Q: A methionine sits midway along the helical face that the binder covers on this DUF2018 domain-containing protein from an unclassified Sulfurimonas. The binder is an 86-residue minibinder.

Target sequence: MYGIFEDEDDIFMGSPKSKFLEIVYNANRNIAEAELLQMVERIAALELLLEERGVDADELERLLKTLVFEKAAEIDVATKNIYMDTVGKILSQSE

Starting binder: DEERFKLKMEALDWLEEFFEEQAEAEEEAGIKSKSYVNRYNKLIKYLNKMIAKYPEGSEERKQLEAKKAELKEQYEEIQKRRKERQ

Here is the predicted structure of the unmutated complex.
Amino acid sequence: MYGIFEDEDDIFMGSPKSKFLEIVYNANRNIAEAELLQMVERIAALELLLEERGVDADELERLLKTLVFEKAAEIDVATKNIYMDTVGKILSQSE
Amino acid sequence: DEERFKLKMEALDWLEEFFEEQAEAEEEAGIKSKSYVNRYNKLIKYLNKMIAKYPEGSEERKQLEAKKAELKEQYEEIQKRRKERQ
């Protein structure tokens, strides 16, 4: 029962989410914080660009909900690619 | 700091495997974007920054250069594979 019937992705070492979190937790605090703050700034900039193109916050939220259901596989790939990029950035800044 | 370098190399091993897996997942999902090119260029940029922190001839630098060469080979194989499918 335990571990046999559950979530095989979390059982095996090297899952993208688990490895991403491990690296972030073990990184230099200042480096990890800088990467988080950069992510916040990037999201804000993307939202401003969308507003300039006529997509306000309510429309964006609706579009995002639809996209998550309709393109789950693409979102999963894109999410994991961001994990990889963030790990690479952290490693490149580590002493 | 040998321990920190060992952790970096373990993470790079994971990134290398994952780079291949992500390219395969995109192909299986029918995703035709060239986002893997952008990923490769970023990973090389990060590796170059890591390499620059170690003296020429150091064991650490040799291992990082080898990882970079491996990633390049993987990238070229992905390119060939995707061109043959188009």

How do they fit together?

A: The binder's first two helices lie against the target, with Leu15, Phe18, Phe19, Arg39 and Leu43 around that methionine, the target's Met84. Every structure and every change in binding here is computed, not measured. Each trial edits the binder and is compared with the baseline, the best design so far.

Q: Does Lys8→Phe with Trp14→Gln reduce binding?

A: Yes, it is predicted to, and no reliable pose emerges. In the baseline's first helix, Lys8 hydrogen-bonds to the backbone of target Ser94 and Glu95, while Trp14 rests on target Lys19 and Val87. Phenylalanine cannot make those bonds and glutamine offers less nonpolar surface, so either edit could be responsible.

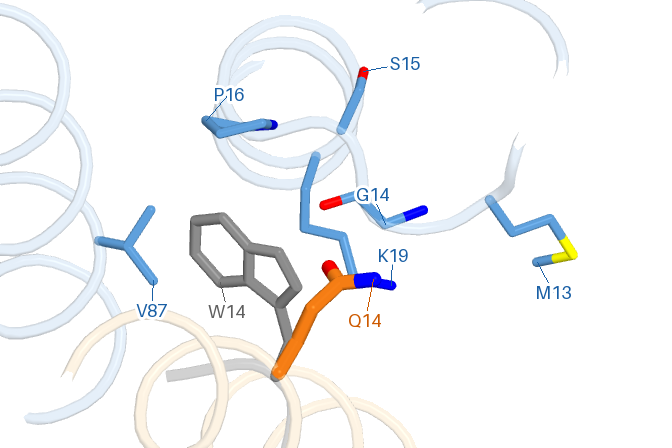
Trp14→Gln laid onto the baseline pose near target Lys19 and Val87, with the old side chain gray, the new one orange and target residues blue. Dashes in these pictures mark polar contacts in a single prediction; some don't hold up in repeat predictions, and the text doesn't count them.

Q: Is Arg39→Lys better, worse or the same?

A: About the same, by prediction, so the baseline stays. On the second helix, Arg39 hydrogen-bonds to target Asn81 and touches Met84. Lysine only leans on Asn81, but the binder's Glu26 picks up a hydrogen bond to it, which may compensate.

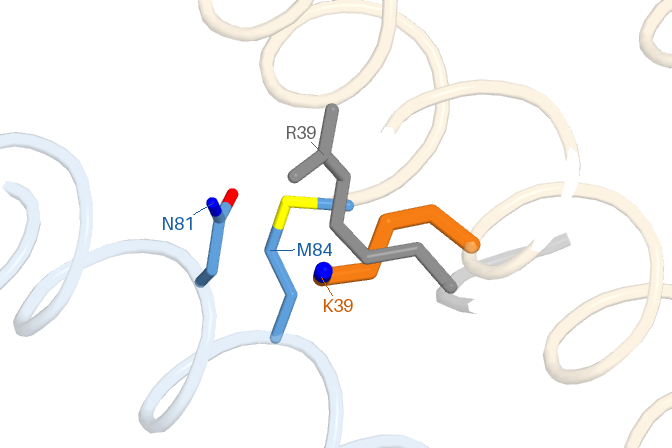
Arg39→Lys beside target Asn81 and Met84.

Q: Real talk, are Arg39→Leu, Lys42→Phe and Lys49→Gln together bad news?

A: Yes, predicted binding suffers, and the placement becomes uncertain. These second-helix edits remove the groups that hydrogen-bond to target Asn81 and form a salt bridge with Asp85, and alter the side chain against Ser92. Losing the charge pair may hurt, but no edit is isolated.

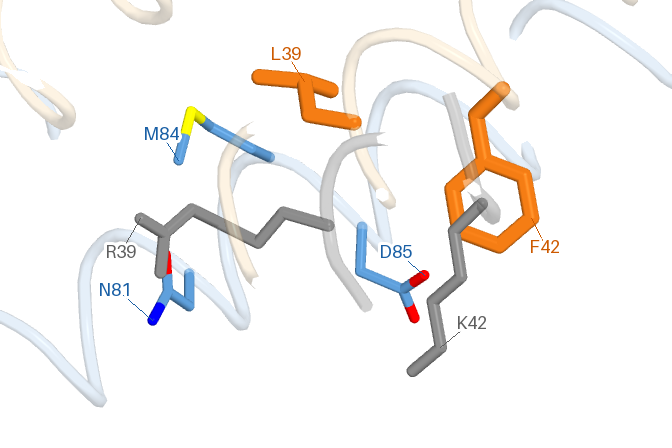
Arg39→Leu and Lys42→Phe near target Asn81, Met84 and Asp85.

Q: Should I prioritize Phe19→Ala?

A: There is no particular reason to, as computed binding is about unchanged and the baseline stands. The first-helix ring lies against target Met84, which alanine hardly reaches. Other binder residues also cover that methionine, perhaps making this contact dispensable.

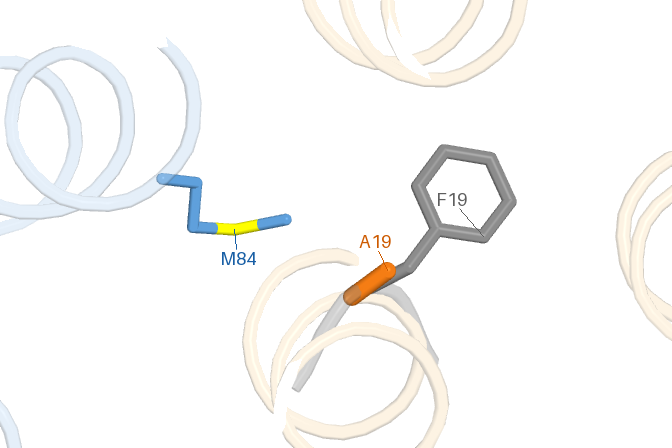
Phe19→Ala next to target Met84.

Q: Can Trp14→Phe out-bind the baseline?

A: Yes, the prediction says it can, and it becomes the baseline. Tryptophan touches target Lys19 and Val87. Phenylalanine keeps Lys19 and trades Val87 for Gly14, Ser15, Pro16 and Met84. The smaller ring seems to fit better between the target's helices while still supplying a nonpolar face.

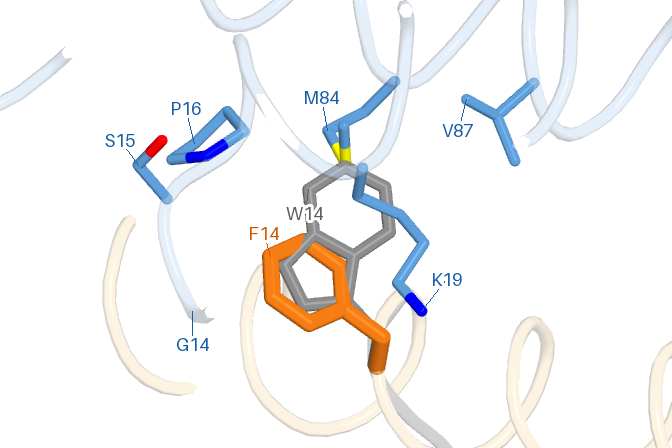
Trp14→Phe among target Gly14, Ser15, Pro16, Lys19, Met84 and Val87.

Q: Does Lys8→Tyr with Phe14→Thr favour binding or disfavour it?

A: It disfavours predicted binding. Tyr8 touches target Leu91 and Ser94 but loses lysine's hydrogen bond to the Ser94 backbone. Thr14 bonds to the backbone of target Gly14 but leaves Ser15 and Pro16. A small polar side chain may be a poor substitute for the ring, though either edit could carry the cost.

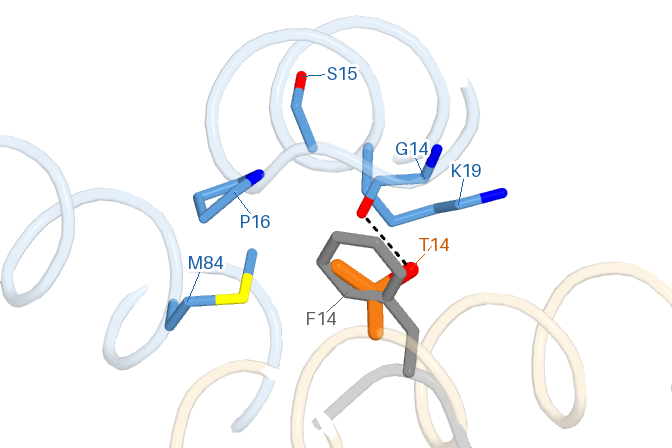
Phe14→Thr near target Gly14, Ser15, Pro16, Lys19 and Met84.

Q: Do Arg4→Gln, Tyr46→Phe and Leu47→Val reduce binding?

A: Yes, sharply in the prediction, leaving no dependable pose. In the baseline, Arg4 only grazes target Glu95 and Leu47 has no lasting target contact. Tyr46, on the second helix, hydrogen-bonds to target Asp85 and lies across Gly88, Lys89 and Ser92. Its lost hydroxyl is one suspect, although shrinking Leu47 could also disturb the binder's own packing.

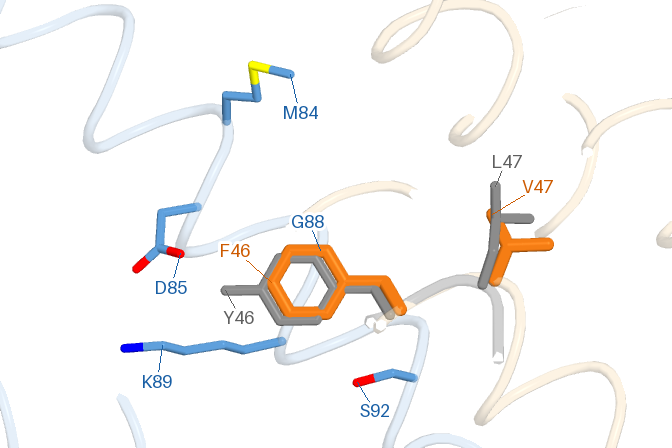
Tyr46→Phe and Leu47→Val opposite target Met84, Asp85, Gly88, Lys89 and Ser92.

Q: Is Lys8→His with Leu15→Asn better, worse or the same?

A: Much worse, as modelled, with no trustworthy placement. Histidine may be too short for lysine's bond to the target's Ser94 backbone. Asparagine puts a polar amide where the first helix's Leu15 covers nonpolar target Met84 and Val87. Their separate effects are unknown.

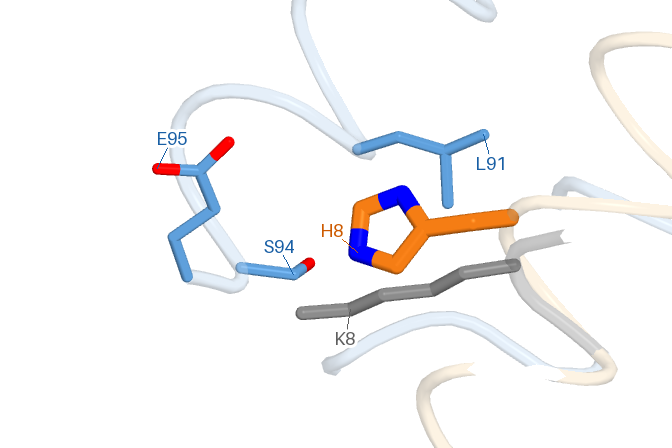
Lys8→His near target Leu91, Ser94 and Glu95.

Q: Is Phe18→Gln with Lys53→Tyr bad news?

A: No, it is neutral news for predicted binding, and the baseline holds. On the first helix, Gln18 keeps the ring's contacts with target Pro16 and Met84 but drops Lys80 and Asn81. On the second, Tyr53 only skims the target's tail, much as lysine does. An aromatic ring at position 18 appears optional.

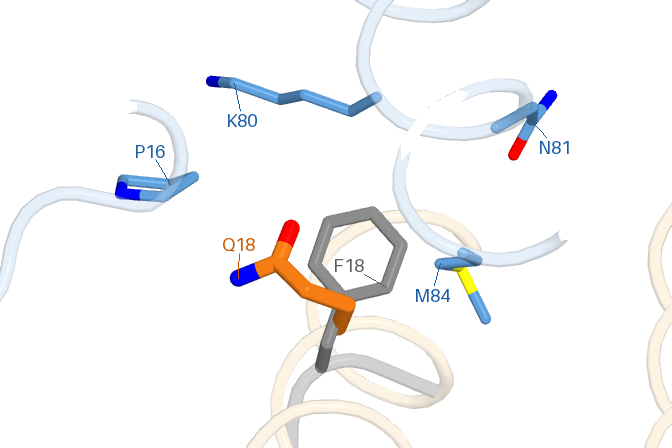
Phe18→Gln near target Pro16, Lys80, Asn81 and Met84.

Q: Should I prioritize Leu15→Asn, Arg39→Leu and Lys53→Leu together?

A: Yes, predicted binding rises, and all three enter the baseline. Asn15 keeps target Met84 but loses Val87. Leu39 settles against target Asn81 and Met84, where arginine by now scarcely touches Asn81, and Leu53 makes steady contact with Ser94. The pose shifts, and the binder's Arg4 reaches target Asn26, Ala27 and Glu95. Two of these edits also appear in earlier losing combinations, so a group's outcome need not describe each member.

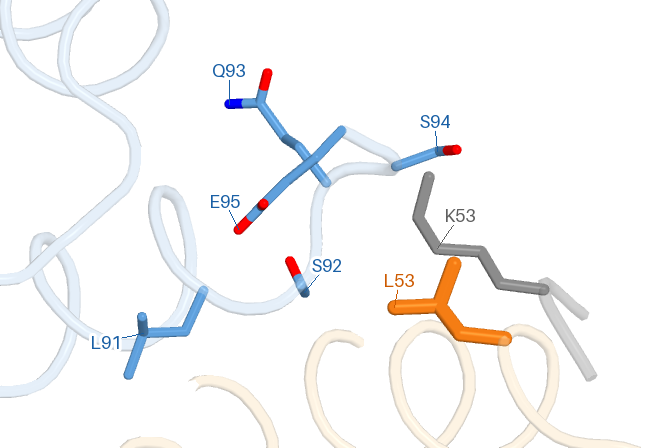
Lys53→Leu beside the target's tail, from Leu91 to Glu95.

Q: Can Phe14→Met, Gln22→Phe and Tyr46→Arg out-bind the baseline?

A: No, they fall far short in the prediction. Met14 keeps target Pro16 and Lys19 and adds Met84. Phe22, on the first helix, touches target Val77 but forfeits glutamine's hydrogen bonds to that residue's backbone and to Asn81. Arg46 forms a salt bridge with target Asp85, yet brings its positive charge close to Lys89. Both the lost bonds and the repulsion plausibly contribute.

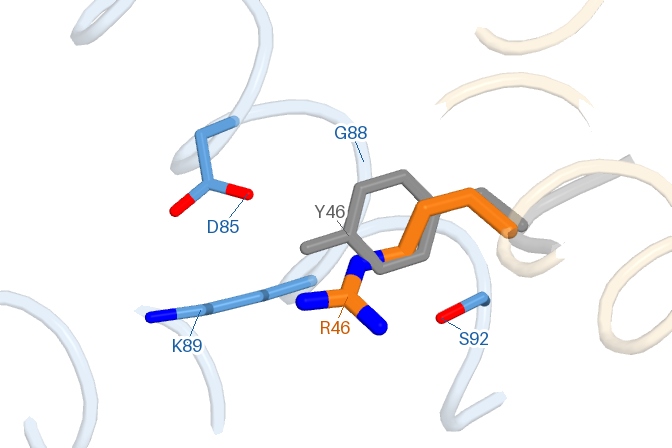
Tyr46→Arg near target Asp85, Gly88, Lys89 and Ser92.

Q: Do Arg4→His, Glu10→Tyr and Tyr46→Lys favour binding or disfavour it?

A: They strongly disfavour it, by prediction, and no clear pose results. In the baseline, Arg4 bonds to the target's Asn26 backbone and pairs with Glu95, which histidine is unlikely to match. Replacing Glu10 removes a like charge near target Glu22, but Lys46 could introduce another near Lys89, while giving up tyrosine's ring.

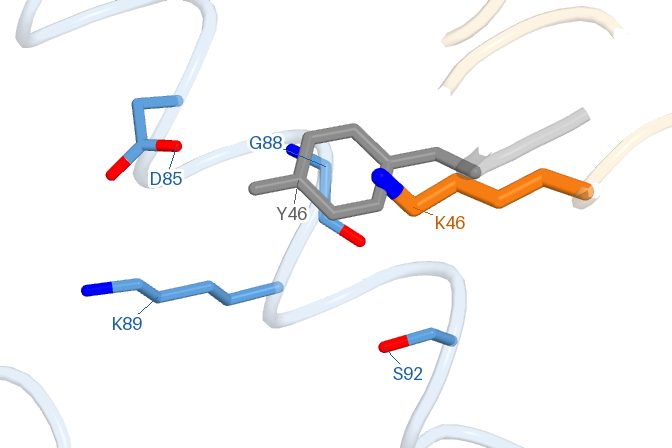
Tyr46→Lys near target Asp85, Gly88, Lys89 and Ser92.

Q: Does Lys42→Arg with Tyr46→Phe reduce binding?

A: Yes, the predicted drop is large. Arg42 preserves the salt bridge with target Asp85. Phe46 keeps tyrosine's packing but cannot hydrogen-bond to that aspartate. The binder's Gln22 also loses its bonds to target Val77 and Asn81. The missing hydroxyl is the likelier cause, though it is not tested alone.

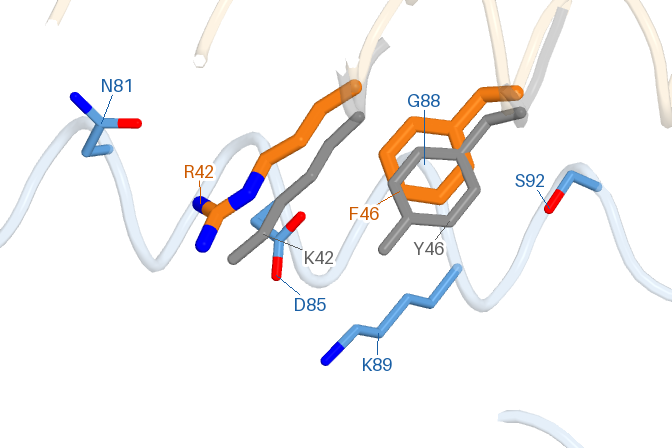
Tyr46→Phe and Lys42→Arg around target Asn81, Asp85, Gly88, Lys89 and Ser92.

Q: Is Leu53→Lys better, worse or the same?

A: Far worse, in the prediction. Leucine rests on target Ser94, whereas lysine only brushes Glu95, and the binder's Arg4 loses its hold on target Asn26 and Ala27. This lone reversal shows that the baseline's predicted binding depends on Leu53, perhaps because a compact nonpolar side chain steadies the target's tail.

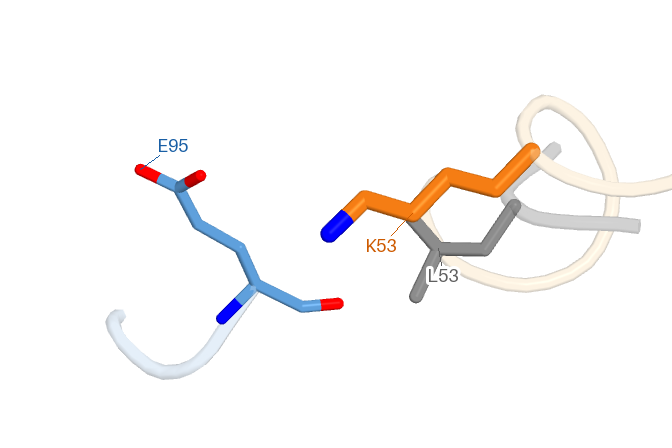
Leu53→Lys near target Glu95, with the old binder laid onto the new pose.

Q: Are Glu17→Phe, Glu21→Tyr and Ile31→Tyr bad news?

A: Yes, computed binding suffers badly, and the binder finds no convincing position. Neither first-helix glutamate has a steady target contact in the baseline, while Ile31, in a loop, touches target Glu74 and Val77. The added rings may crowd the interface, but the contacts do not settle it.

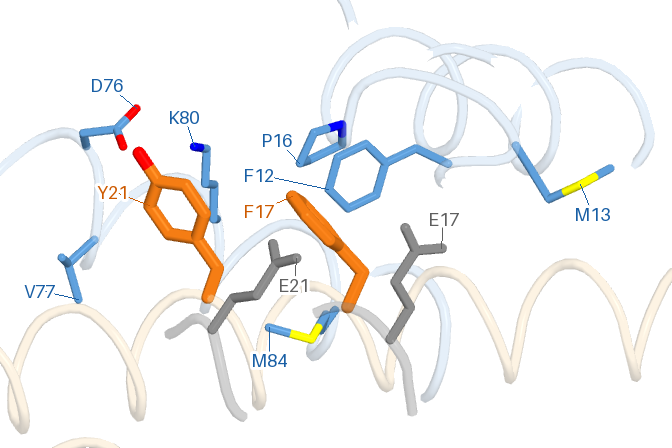
Glu17→Phe and Glu21→Tyr laid onto the baseline pose near target Phe12, Met13, Pro16, Val77 and Lys80.

Q: Should I prioritize Ala11→Glu, Glu17→Arg and Leu39→Ala?

A: No, predicted binding falls steeply, with no secure pose. The first helix's Ala11 sits at the edge of target Ile23, Val87 and Leu91, a greasy patch ill suited to a charge. Arg17 reverses a charge with no steady partner, and Ala39 probably gives up leucine's cover of target Asn81 and Met84. Any of these may contribute.

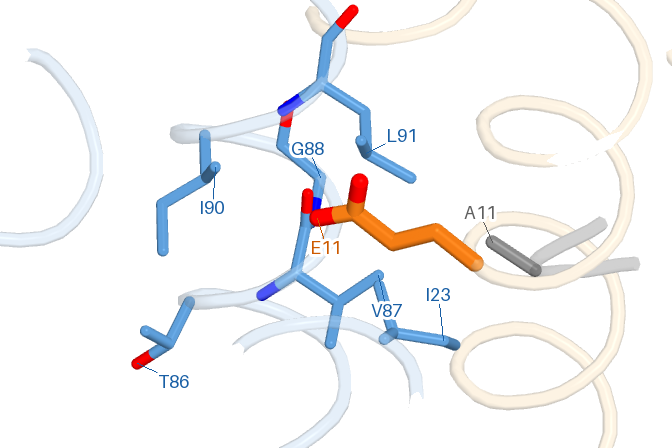
Ala11→Glu laid onto the baseline pose near target Ile23, Val87 and Leu91.

Q: Can Phe18→Leu with Ser33→Asp out-bind the baseline?

A: Yes, it is predicted to, and both edits carry forward. Phe18 touches only target Pro16 in the outgoing baseline, whereas leucine nestles against Lys80, Tyr83 and Met84. The pose shifts, bringing the binder's Ala11 onto target Leu91. Loop position 33 makes no steady target contact either way, so leucine's fit is the likelier explanation, though unproven.

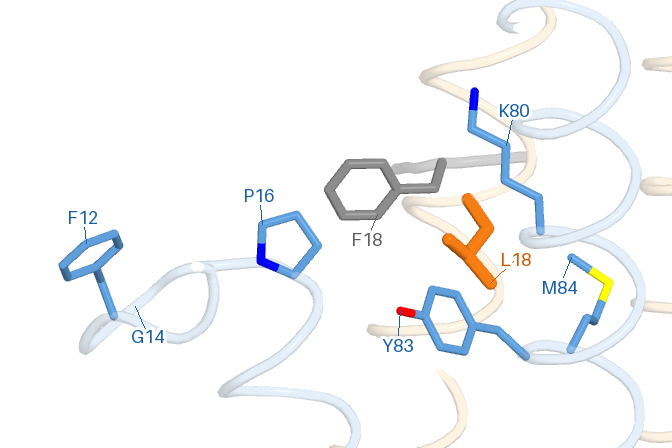
Phe18→Leu near target Pro16, Lys80, Tyr83 and Met84.

Q: Does Ala11→Phe with Phe14→Trp favour binding or disfavour it?

A: It disfavours it, as modelled. Phe11 spreads beyond target Leu91 to Ile23, Met84, Val87 and Gly88, but Trp14 loses phenylalanine's contacts with target Phe20, Ile23 and Val87. The binder's Lys8 and Asn15 also lose hydrogen bonds to the target backbone. The enlarged side chains may be competing for the same space.

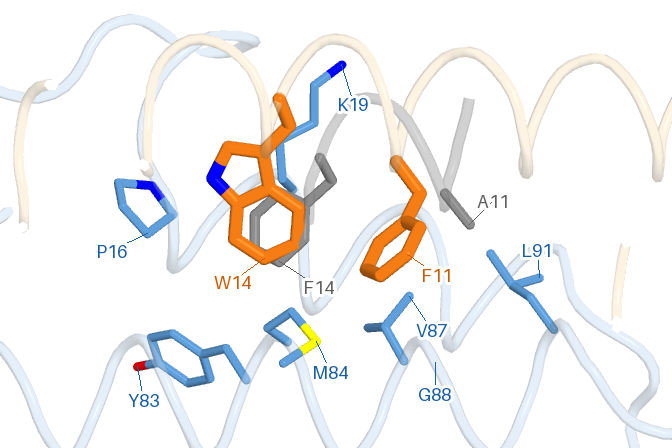
Ala11→Phe and Phe14→Trp among target Pro16, Lys19, Tyr83, Met84, Val87 and Leu91.

Q: Does Asn15→Leu with Arg85→Ala reduce binding?

A: No, it increases predicted binding and becomes the baseline. The restored leucine gives up asparagine's hydrogen bond to the target's Met84 backbone but still covers Met84 and Val87. Burying a hydrocarbon there probably costs less than stripping water from an amide. Binder position 85, on the third helix, has no steady target contact, although an indirect effect remains possible.

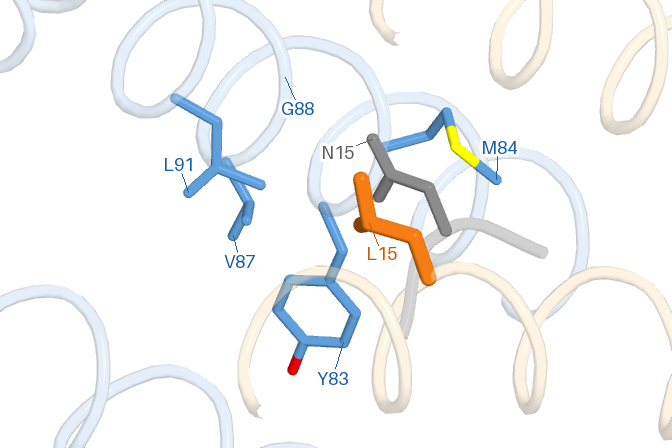
Asn15→Leu near target Tyr83, Met84, Val87, Gly88 and Leu91.

Q: Which design is best overall?

A: That last baseline, predicted to bind far better than the start, with a confidently modelled interface. It carries Trp14→Phe, Phe18→Leu, Ser33→Asp, Arg39→Leu, Lys53→Leu and Arg85→Ala.

Final binder: DEERFKLKMEALDFLEELFEEQAEAEEEAGIKDKSYVNLYNKLIKYLNKMIALYPEGSEERKQLEAKKAELKEQYEEIQKRRKEAQ

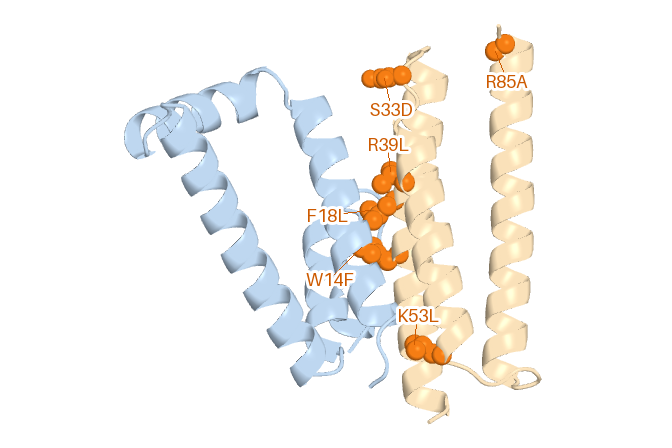
The final complex, with the target pale blue, the binder pale orange and side chains that differ from the start as orange spheres.

Q: What does this target want from a binder?

A: The predictions favour moderately sized nonpolar side chains at the centre. Binder Leu15, Leu18, Leu39 and Leu43 surround target Met84, Phe14 fits against target Phe20, Ile23, Tyr83 and Val87, and small Ala11 meets Leu91. Leu53 belongs against the target's tail. Phe14 and Leu53 have the clearest support, since each is tested alone.

Around that centre, they favour matched polar partners: binder Tyr46 and Lys42 for target Asp85, Arg4 and Lys8 for Glu95, Glu17 for Lys19, and Gln22 for Lys80.

They argue against tryptophan at binder position 14 and a return to lysine at 53. On the weaker evidence of combined edits, they also discourage charge or bulk at 11, small polar side chains at 14, and replacing Tyr46, whether by dropping its hydroxyl or by placing a positive charge beside target Lys89.